The target is a murein L,D-transpeptidase catalytic domain-containing protein from Novosphingobium, possibly represented here by a single domain. Its site consists mainly of strands near the two ends of the chain, together with neighbouring loops.

Target sequence: MPRLHFANLEAGTVRSFLVTHGKGSDPDHDGFLHWFSNEPGSLATSRGAYISYEWYVGKYGVSIRLGGLDPDNSNALNRAIVMHSAPYAAPEMLEKFGKLGRSDGCLAMAPGDDFNAALTQLSGGRVIFADKLGIY

The starting design is a 63-residue minibinder that meets this site with one strand and two helices.

Starting sequence: QKHYLPPMVLDTKNQNASPEETLRKVEALIKKIESEPDSEDKEDILAMLRKIRDYYRRLVAAQ

Modelled complex:
């Protein structure tokens, strides 16, 4: 399942949500992330630590910019990588197609309660980690 | 299938938290999750928390 986990360090809890990945990370669209890229124009999700910025309203509606904290995602701001909502990230996509849609590298969440909850917790300087399973 | 870990957001409202304090909280969360019943997401959550722990251990060691 394409998950995004929120670890609330103050409460000692974890909430989990559906999230999409970039087309460049899943070019055959099997619903799984296969590789990362930092290259502009790759349409891929990047690995590494991110810092979230304050929310704003952009072409995808309410969005949160993500800044890269590692060499492997250093282009995140230049690539306009954001967290936003989109219908192709909704659970109906799993029901109808067995997989979510894909972004151009952004982290997209289901509209509504899931995105609103994430927005409340992410705005104003949160750290996000994306990485491989195990060492490789 | 599970070639990549799901991303994880660290929600800390304390803007003054040191890396040492963040590491302590991450370690506490790992212990709490380890004691919970098995679930579909438990192993992925622990795997990512352990990577985050190692990241903060390196950060603390570099100070």
């Amino acid at each position: 399942m394409p998950r995004l986990h929120f670890a609330n360090l103050e409460a000692g809890t974890v909430r989990s949500f559906l999230v999409t990945h970039g087309k460049g990370s899943d070019p055959d669209h099997d619903g799984f992330l296969h590789w990362f890229s930092n290259e502009p124009g790759s349409l891929a999700t990047s690995r590494g630590a991110y810092i979230s910025y304050e929310w704003y309203v952009g072409k995808y509606g309410v969005s949160i910019r993500l800044g890269g904290l590692d060499p492997d995602n250093s282009n995140a701001l230049n690539r306009a990588i954001v967290m936003h909502s989109a219908p192709y990230a909704a659970p109906e996509m799993l029901e109808k197609f067995g997989k979510l849609g894909r972004s151009d590298g952004c982290l997209a969440m289901a509209p509504g309660d899931d995105f609103n909850a994430a927005l409340t917790q992410l705005s104003g300087g949160r750290v996000i980690f994306a990485d491989k399973l195990g060492i490789y | 299938q599970k070639h990549y870990l799901p991303p994880m957001v660290l929600d800390t409202k304390n803007q003054n938290a040191s890396p040492e304090e963040t590491l302590r909280k991450v370690e506490a969360l790992i212990k709490k999750i380890e004691s919970e019943p098995d679930s579909e997401d438990k192993e992925d959550i622990l795997a990512m928390l352990r990577k985050i722990r190692d990241y903060y251990r390196r950060l603390v060691a570099a100070q």

All structures and binding outcomes described here are computed, and none is measured experimentally.

Our model suggests that the first mutation, Leu10Val, leaves recognition of the target essentially unaffected, and it is not kept. Either residue at this strand position touches target Leu9 and Phe129 and pairs with the Val127 backbone, so the shorter hydrophobic side chain appears sufficient.

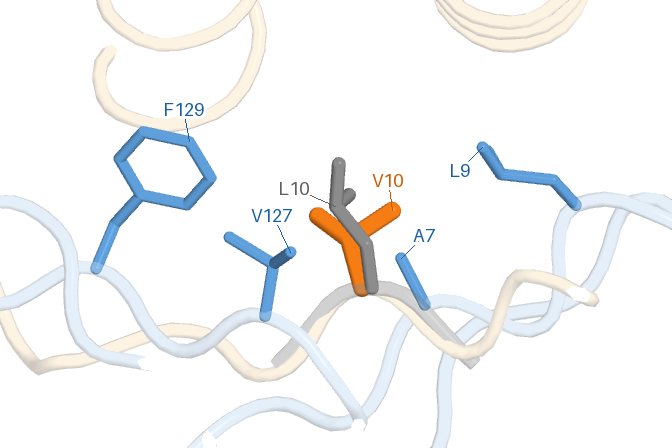
Leu10Val near target Leu9, Val127 and Phe129, with the old side chain gray, the new one orange and target residues blue. Here and below, any dashes link polar atoms that lie close in one sampled model; the discussion ignores those that don't recur across predictions.

Predicted binding after Glu40Ser is likewise unchanged, and the starting design remains the running best. Neither residue holds a steady target contact from this loop, which may explain why removing the charge matters little.

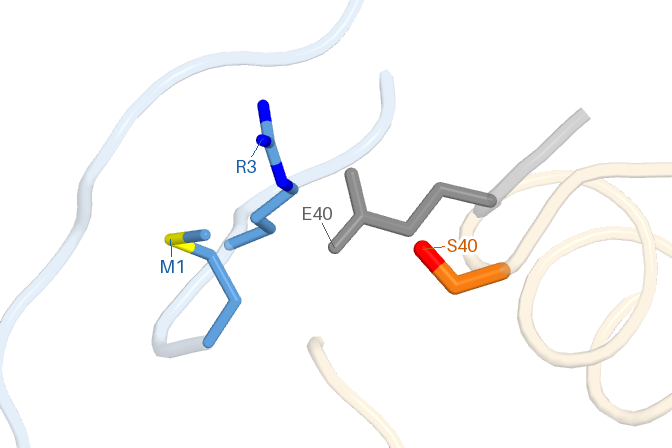
Glu40Ser with target Met1 and Arg3.

If Thr12Gln is applied to the binder, binding is expected to go up, and this variant becomes the running best. The loop threonine only grazes target Leu9, Glu10 and Arg126, whereas glutamine rests against Leu9, and binder Lys13 gains a backbone hydrogen bond to target Glu10. The longer side chain plausibly helps seat the loop.

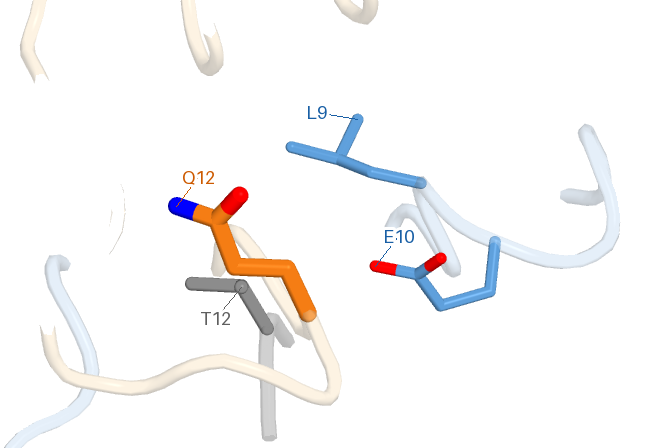
Thr12Gln beside target Leu9 and Glu10.

The Leu5Gly variant is computed to be detrimental and is discarded. In the binder strand, leucine contacts target Lys132 and Leu133 and pairs with the Asp131 backbone. With glycine, the binder cannot be placed reliably, perhaps because packing is lost and the strand becomes more flexible.

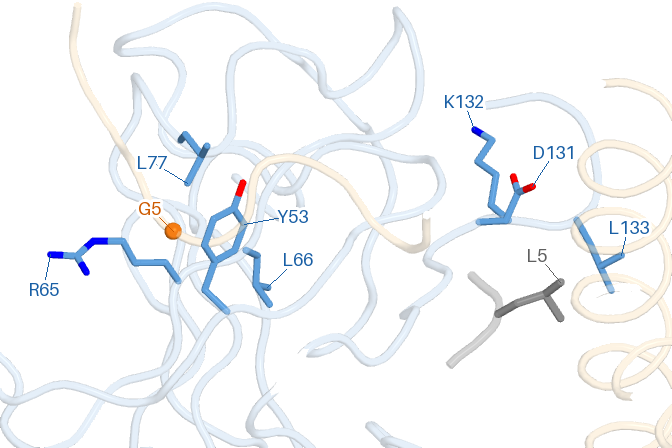
Leu5Gly laid onto the earlier design's pose, near target Asp131, Lys132 and Leu133.

If we introduce Leu29Tyr, the prediction is far looser binding, so leucine stays. This residue of the first helix lies against target Gly12, where the absence of a side chain allows a close approach. An aromatic ring may be too bulky there, although the variant yields no dependable structure to confirm this.

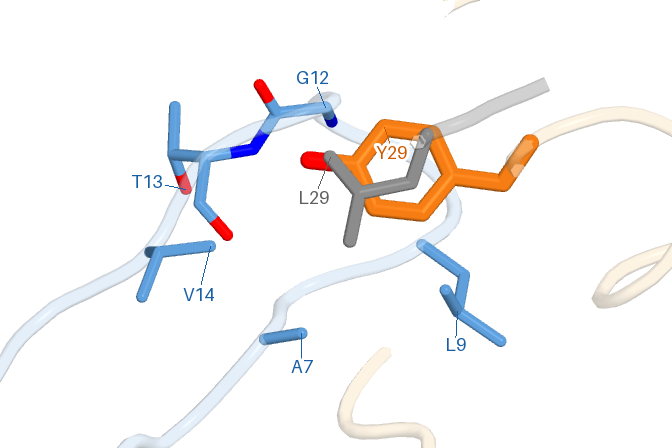
Leu29Tyr with target Leu9, Gly12, Thr13 and Val14.

At the next step, our model suggests that Tyr55Arg enhances recognition, and the mutation joins Thr12Gln in the running best. Tyrosine, on the second helix, touches target Ala49 and Phe129. Arginine keeps the Phe129 contact and adds a salt bridge to target Asp70, which probably outweighs the loss of contact between binder Tyr56 and target Phe129.

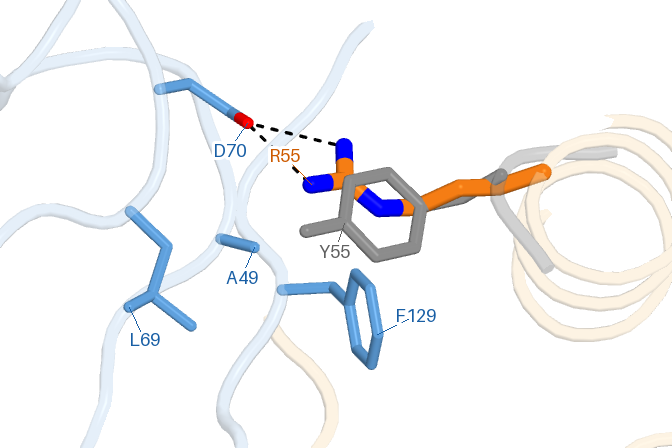
Tyr55Arg among target Ala49, Leu69, Asp70 and Phe129.

Predicted binding after Arg55Ser is greatly reduced, and arginine is retained. Serine reaches neither target Asp70 nor Phe129, and binder Lys51 loses a hydrogen bond to the target Lys132 backbone. The three residues tried here suggest that both packing and charge count: tyrosine supplies the first, arginine both and serine neither.

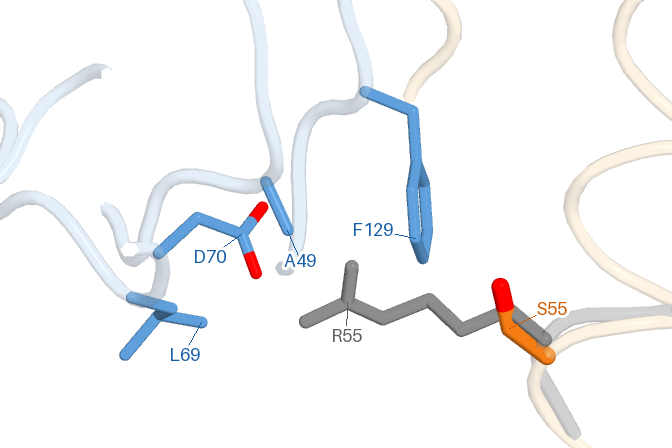
Arg55Ser with target Ala49, Leu69, Asp70 and Phe129.

If Val26Trp is applied, binding is expected to go down, so the running best stands. Valine in the first helix touches target Leu9, and tryptophan also reaches Ala7. Some packing is gained elsewhere, but target Leu9 loses its contact with binder Leu10 and its backbone hydrogen bond with binder Asp11, while binder Tyr4 leaves target Trp35. The large ring seems to disturb the strand pairing.

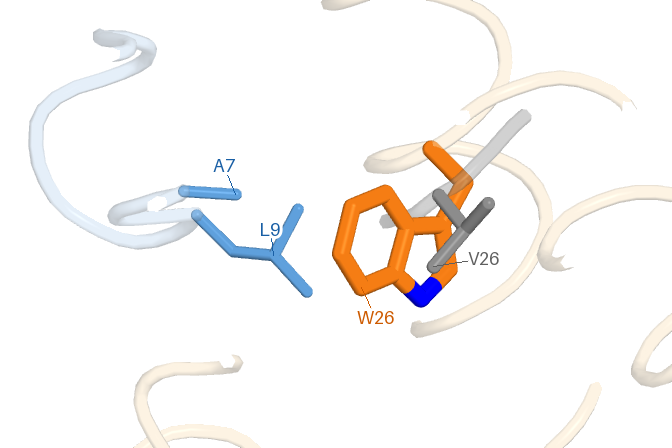
Val26Trp beside target Ala7 and Leu9.

The computed verdict on Lys13Ala is unfavorable, and it is dropped. Alanine in this loop still touches target Glu10 but lacks the backbone hydrogen bond to it. Since the backbone atoms remain, the effect is presumably indirect, through loop shape or the loss of a positive charge near the glutamate.

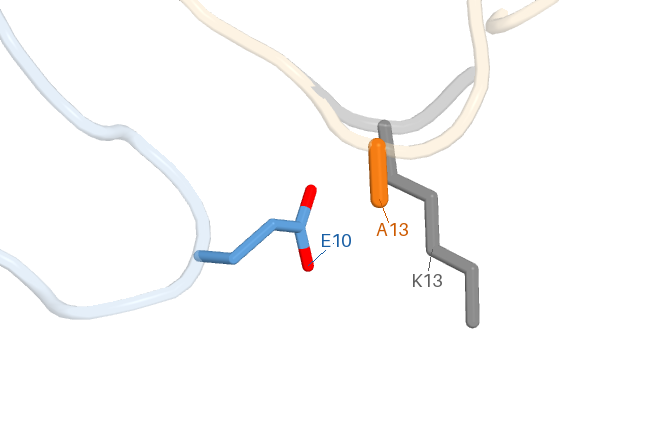
Lys13Ala next to target Glu10.

If we introduce Pro6Val, we see much tighter predicted binding, and the mutation is carried forward. Proline lies against target Arg3 and His5 but has no amide hydrogen to donate in strand pairing. Valine forms a backbone hydrogen bond with target Asp131 and touches Leu133.

The neighbouring residues also rearrange. Binder Lys2 pairs with the target Ile135 backbone, binder His3 exchanges target Leu133 for Leu33 as its backbone partner, and binder Tyr4 leaves target Leu33 and His34 to pair with Leu133. The gain probably reflects this new alignment of the strand as well as valine's own contacts.

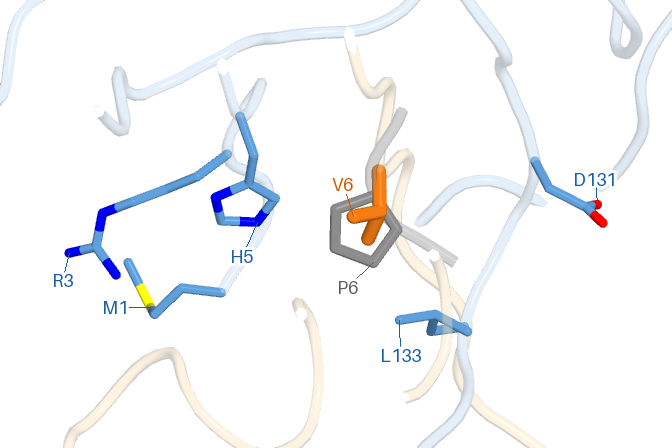
Pro6Val with target Arg3, His5, Asp131 and Leu133.

Our model suggests that Ala47Val has little effect on recognition, and it is not adopted. Both residues contact target Leu133 from the second helix. The added bulk finds no new partner, and binder Lys51 loses its packing against target Asp131.

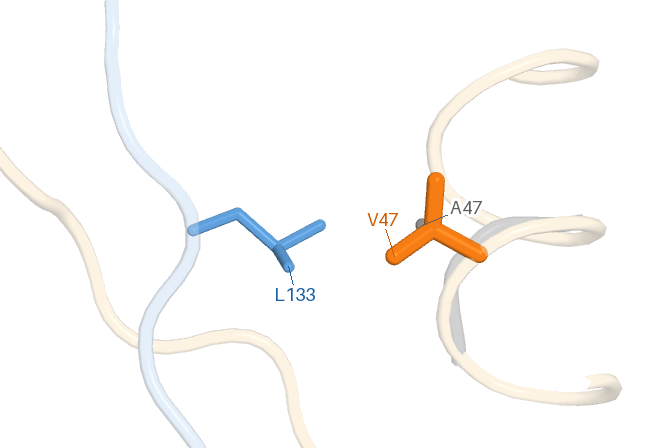
Ala47Val beside target Leu133.

Modelled binding after Gln15Asp is about the same, so glutamine remains. Its hydrogen bond and packing with target Arg126 give way to a salt bridge with that residue, apparently an even exchange in this loop.

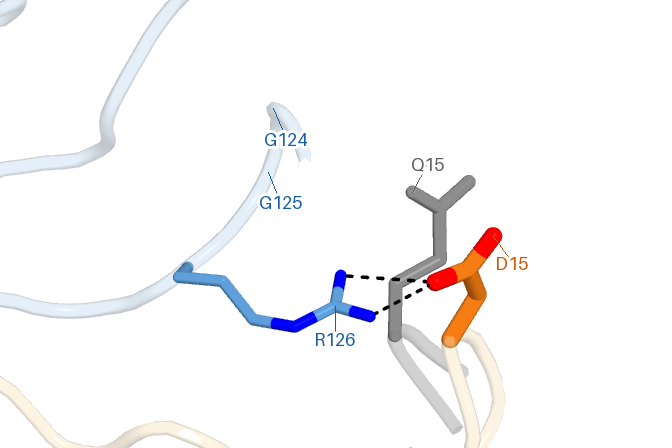
Gln15Asp near target Gly124, Gly125 and Arg126.

If Leu29Ile is applied, binding is expected to stay flat, and the running best is unchanged. Isoleucine preserves the first helix's contact with target Gly12 and adds one with Leu9. Set against the tyrosine result, this suggests that the space suits an aliphatic side chain of about leucine's size.

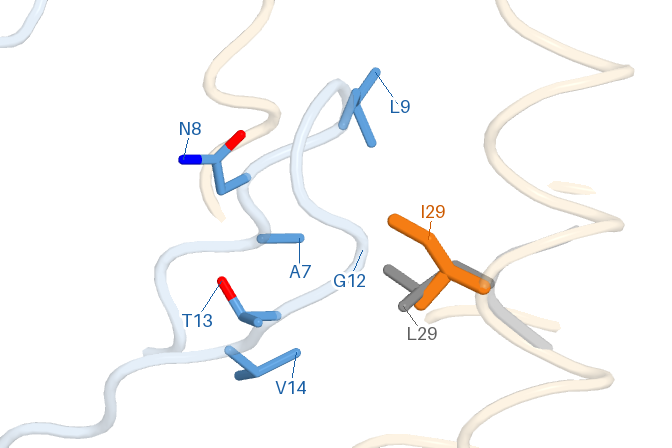
Leu29Ile with target Leu9, Gly12, Thr13 and Val14.

The Tyr4His variant is computed to be inconsequential and is set aside. Histidine keeps the strand's backbone bond with target Leu133 and its contacts with Met1, Pro2 and Ile135, while trading packing against Leu133 for Phe32. Contacts gained elsewhere, including binder Met48 with target Phe129, bring no evident benefit.

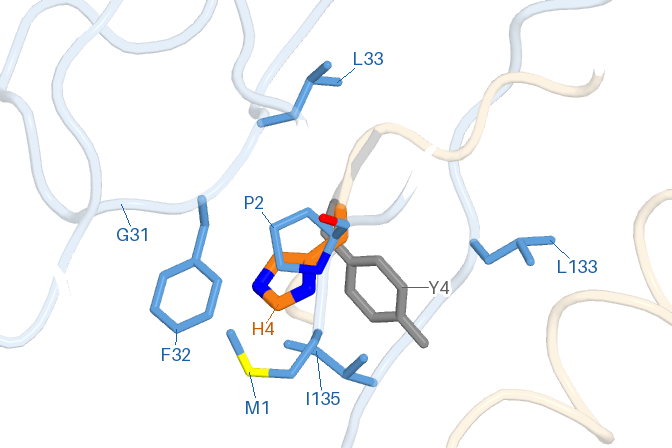
Tyr4His among target Met1, Pro2, Phe32, Leu133 and Ile135.

If we introduce Lys32His, predicted binding holds steady, and lysine is kept. From the first helix, lysine touches target Gly12 and hydrogen-bonds to its backbone, whereas histidine only brushes it. That bond therefore seems to contribute little.

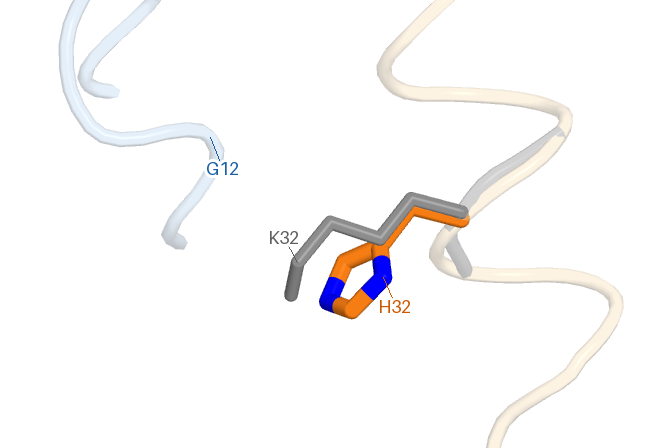
Lys32His near target Gly12.

Our model suggests that Ala47Asp does not appreciably alter recognition, and alanine stays. Aspartate maintains the second helix's contact with target Leu133, as valine does, so this position appears to tolerate both nonpolar and acidic side chains.

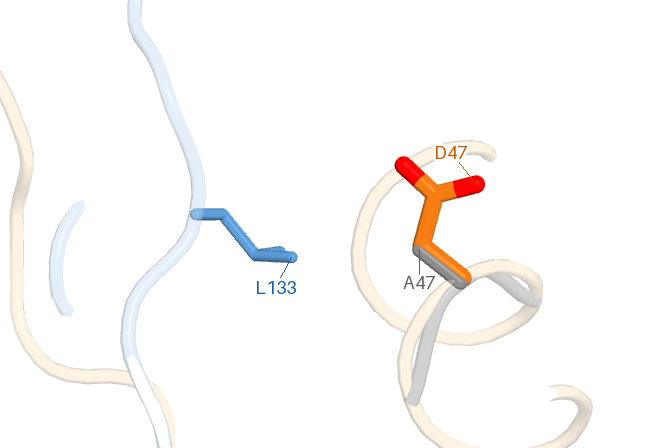
Ala47Asp beside target Leu133.

The best design overall is Pro6Val/Thr12Gln/Tyr55Arg, which has a confidently modelled interface and is predicted to bind far better than the start.

Final sequence: QKHYLVPMVLDQKNQNASPEETLRKVEALIKKIESEPDSEDKEDILAMLRKIRDRYRRLVAAQ

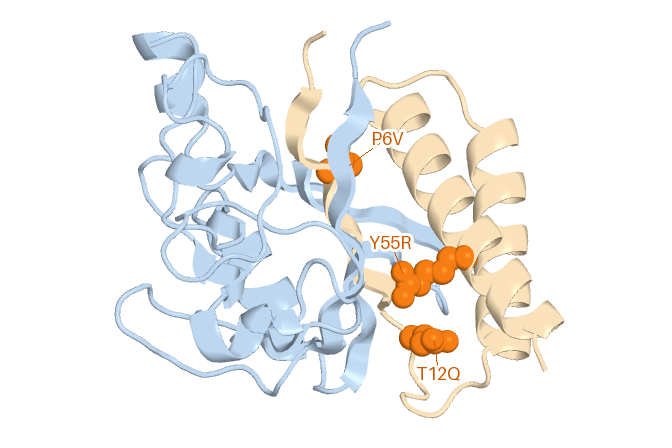
The final complex, with the target pale blue, the binder pale orange and the Pro6Val/Thr12Gln/Tyr55Arg side chains as orange spheres.

The predictions favor a binder whose residues 2 to 11 pair through their backbone with both terminal segments of the target, supported by hydrophobic side chains at positions 5 to 10. Position 6 is best served by a strand-forming residue with an amide hydrogen, such as valine. In the following loop, they favor glutamine at 12 against target Leu9 and lysine at 13 beside target Glu10. On the helices, they favor modest aliphatic residues at 26 and 29, facing target Leu9 and Gly12, and arginine at 55 to span target Phe129 and Asp70. Binder positions 4, 10, 15, 32, 40 and 47 tolerate the substitutions tried. The choices to avoid, on these predictions, are glycine at 5, proline at 6, alanine at 13, large aromatic rings at 26 or 29, and a short, uncharged side chain at 55.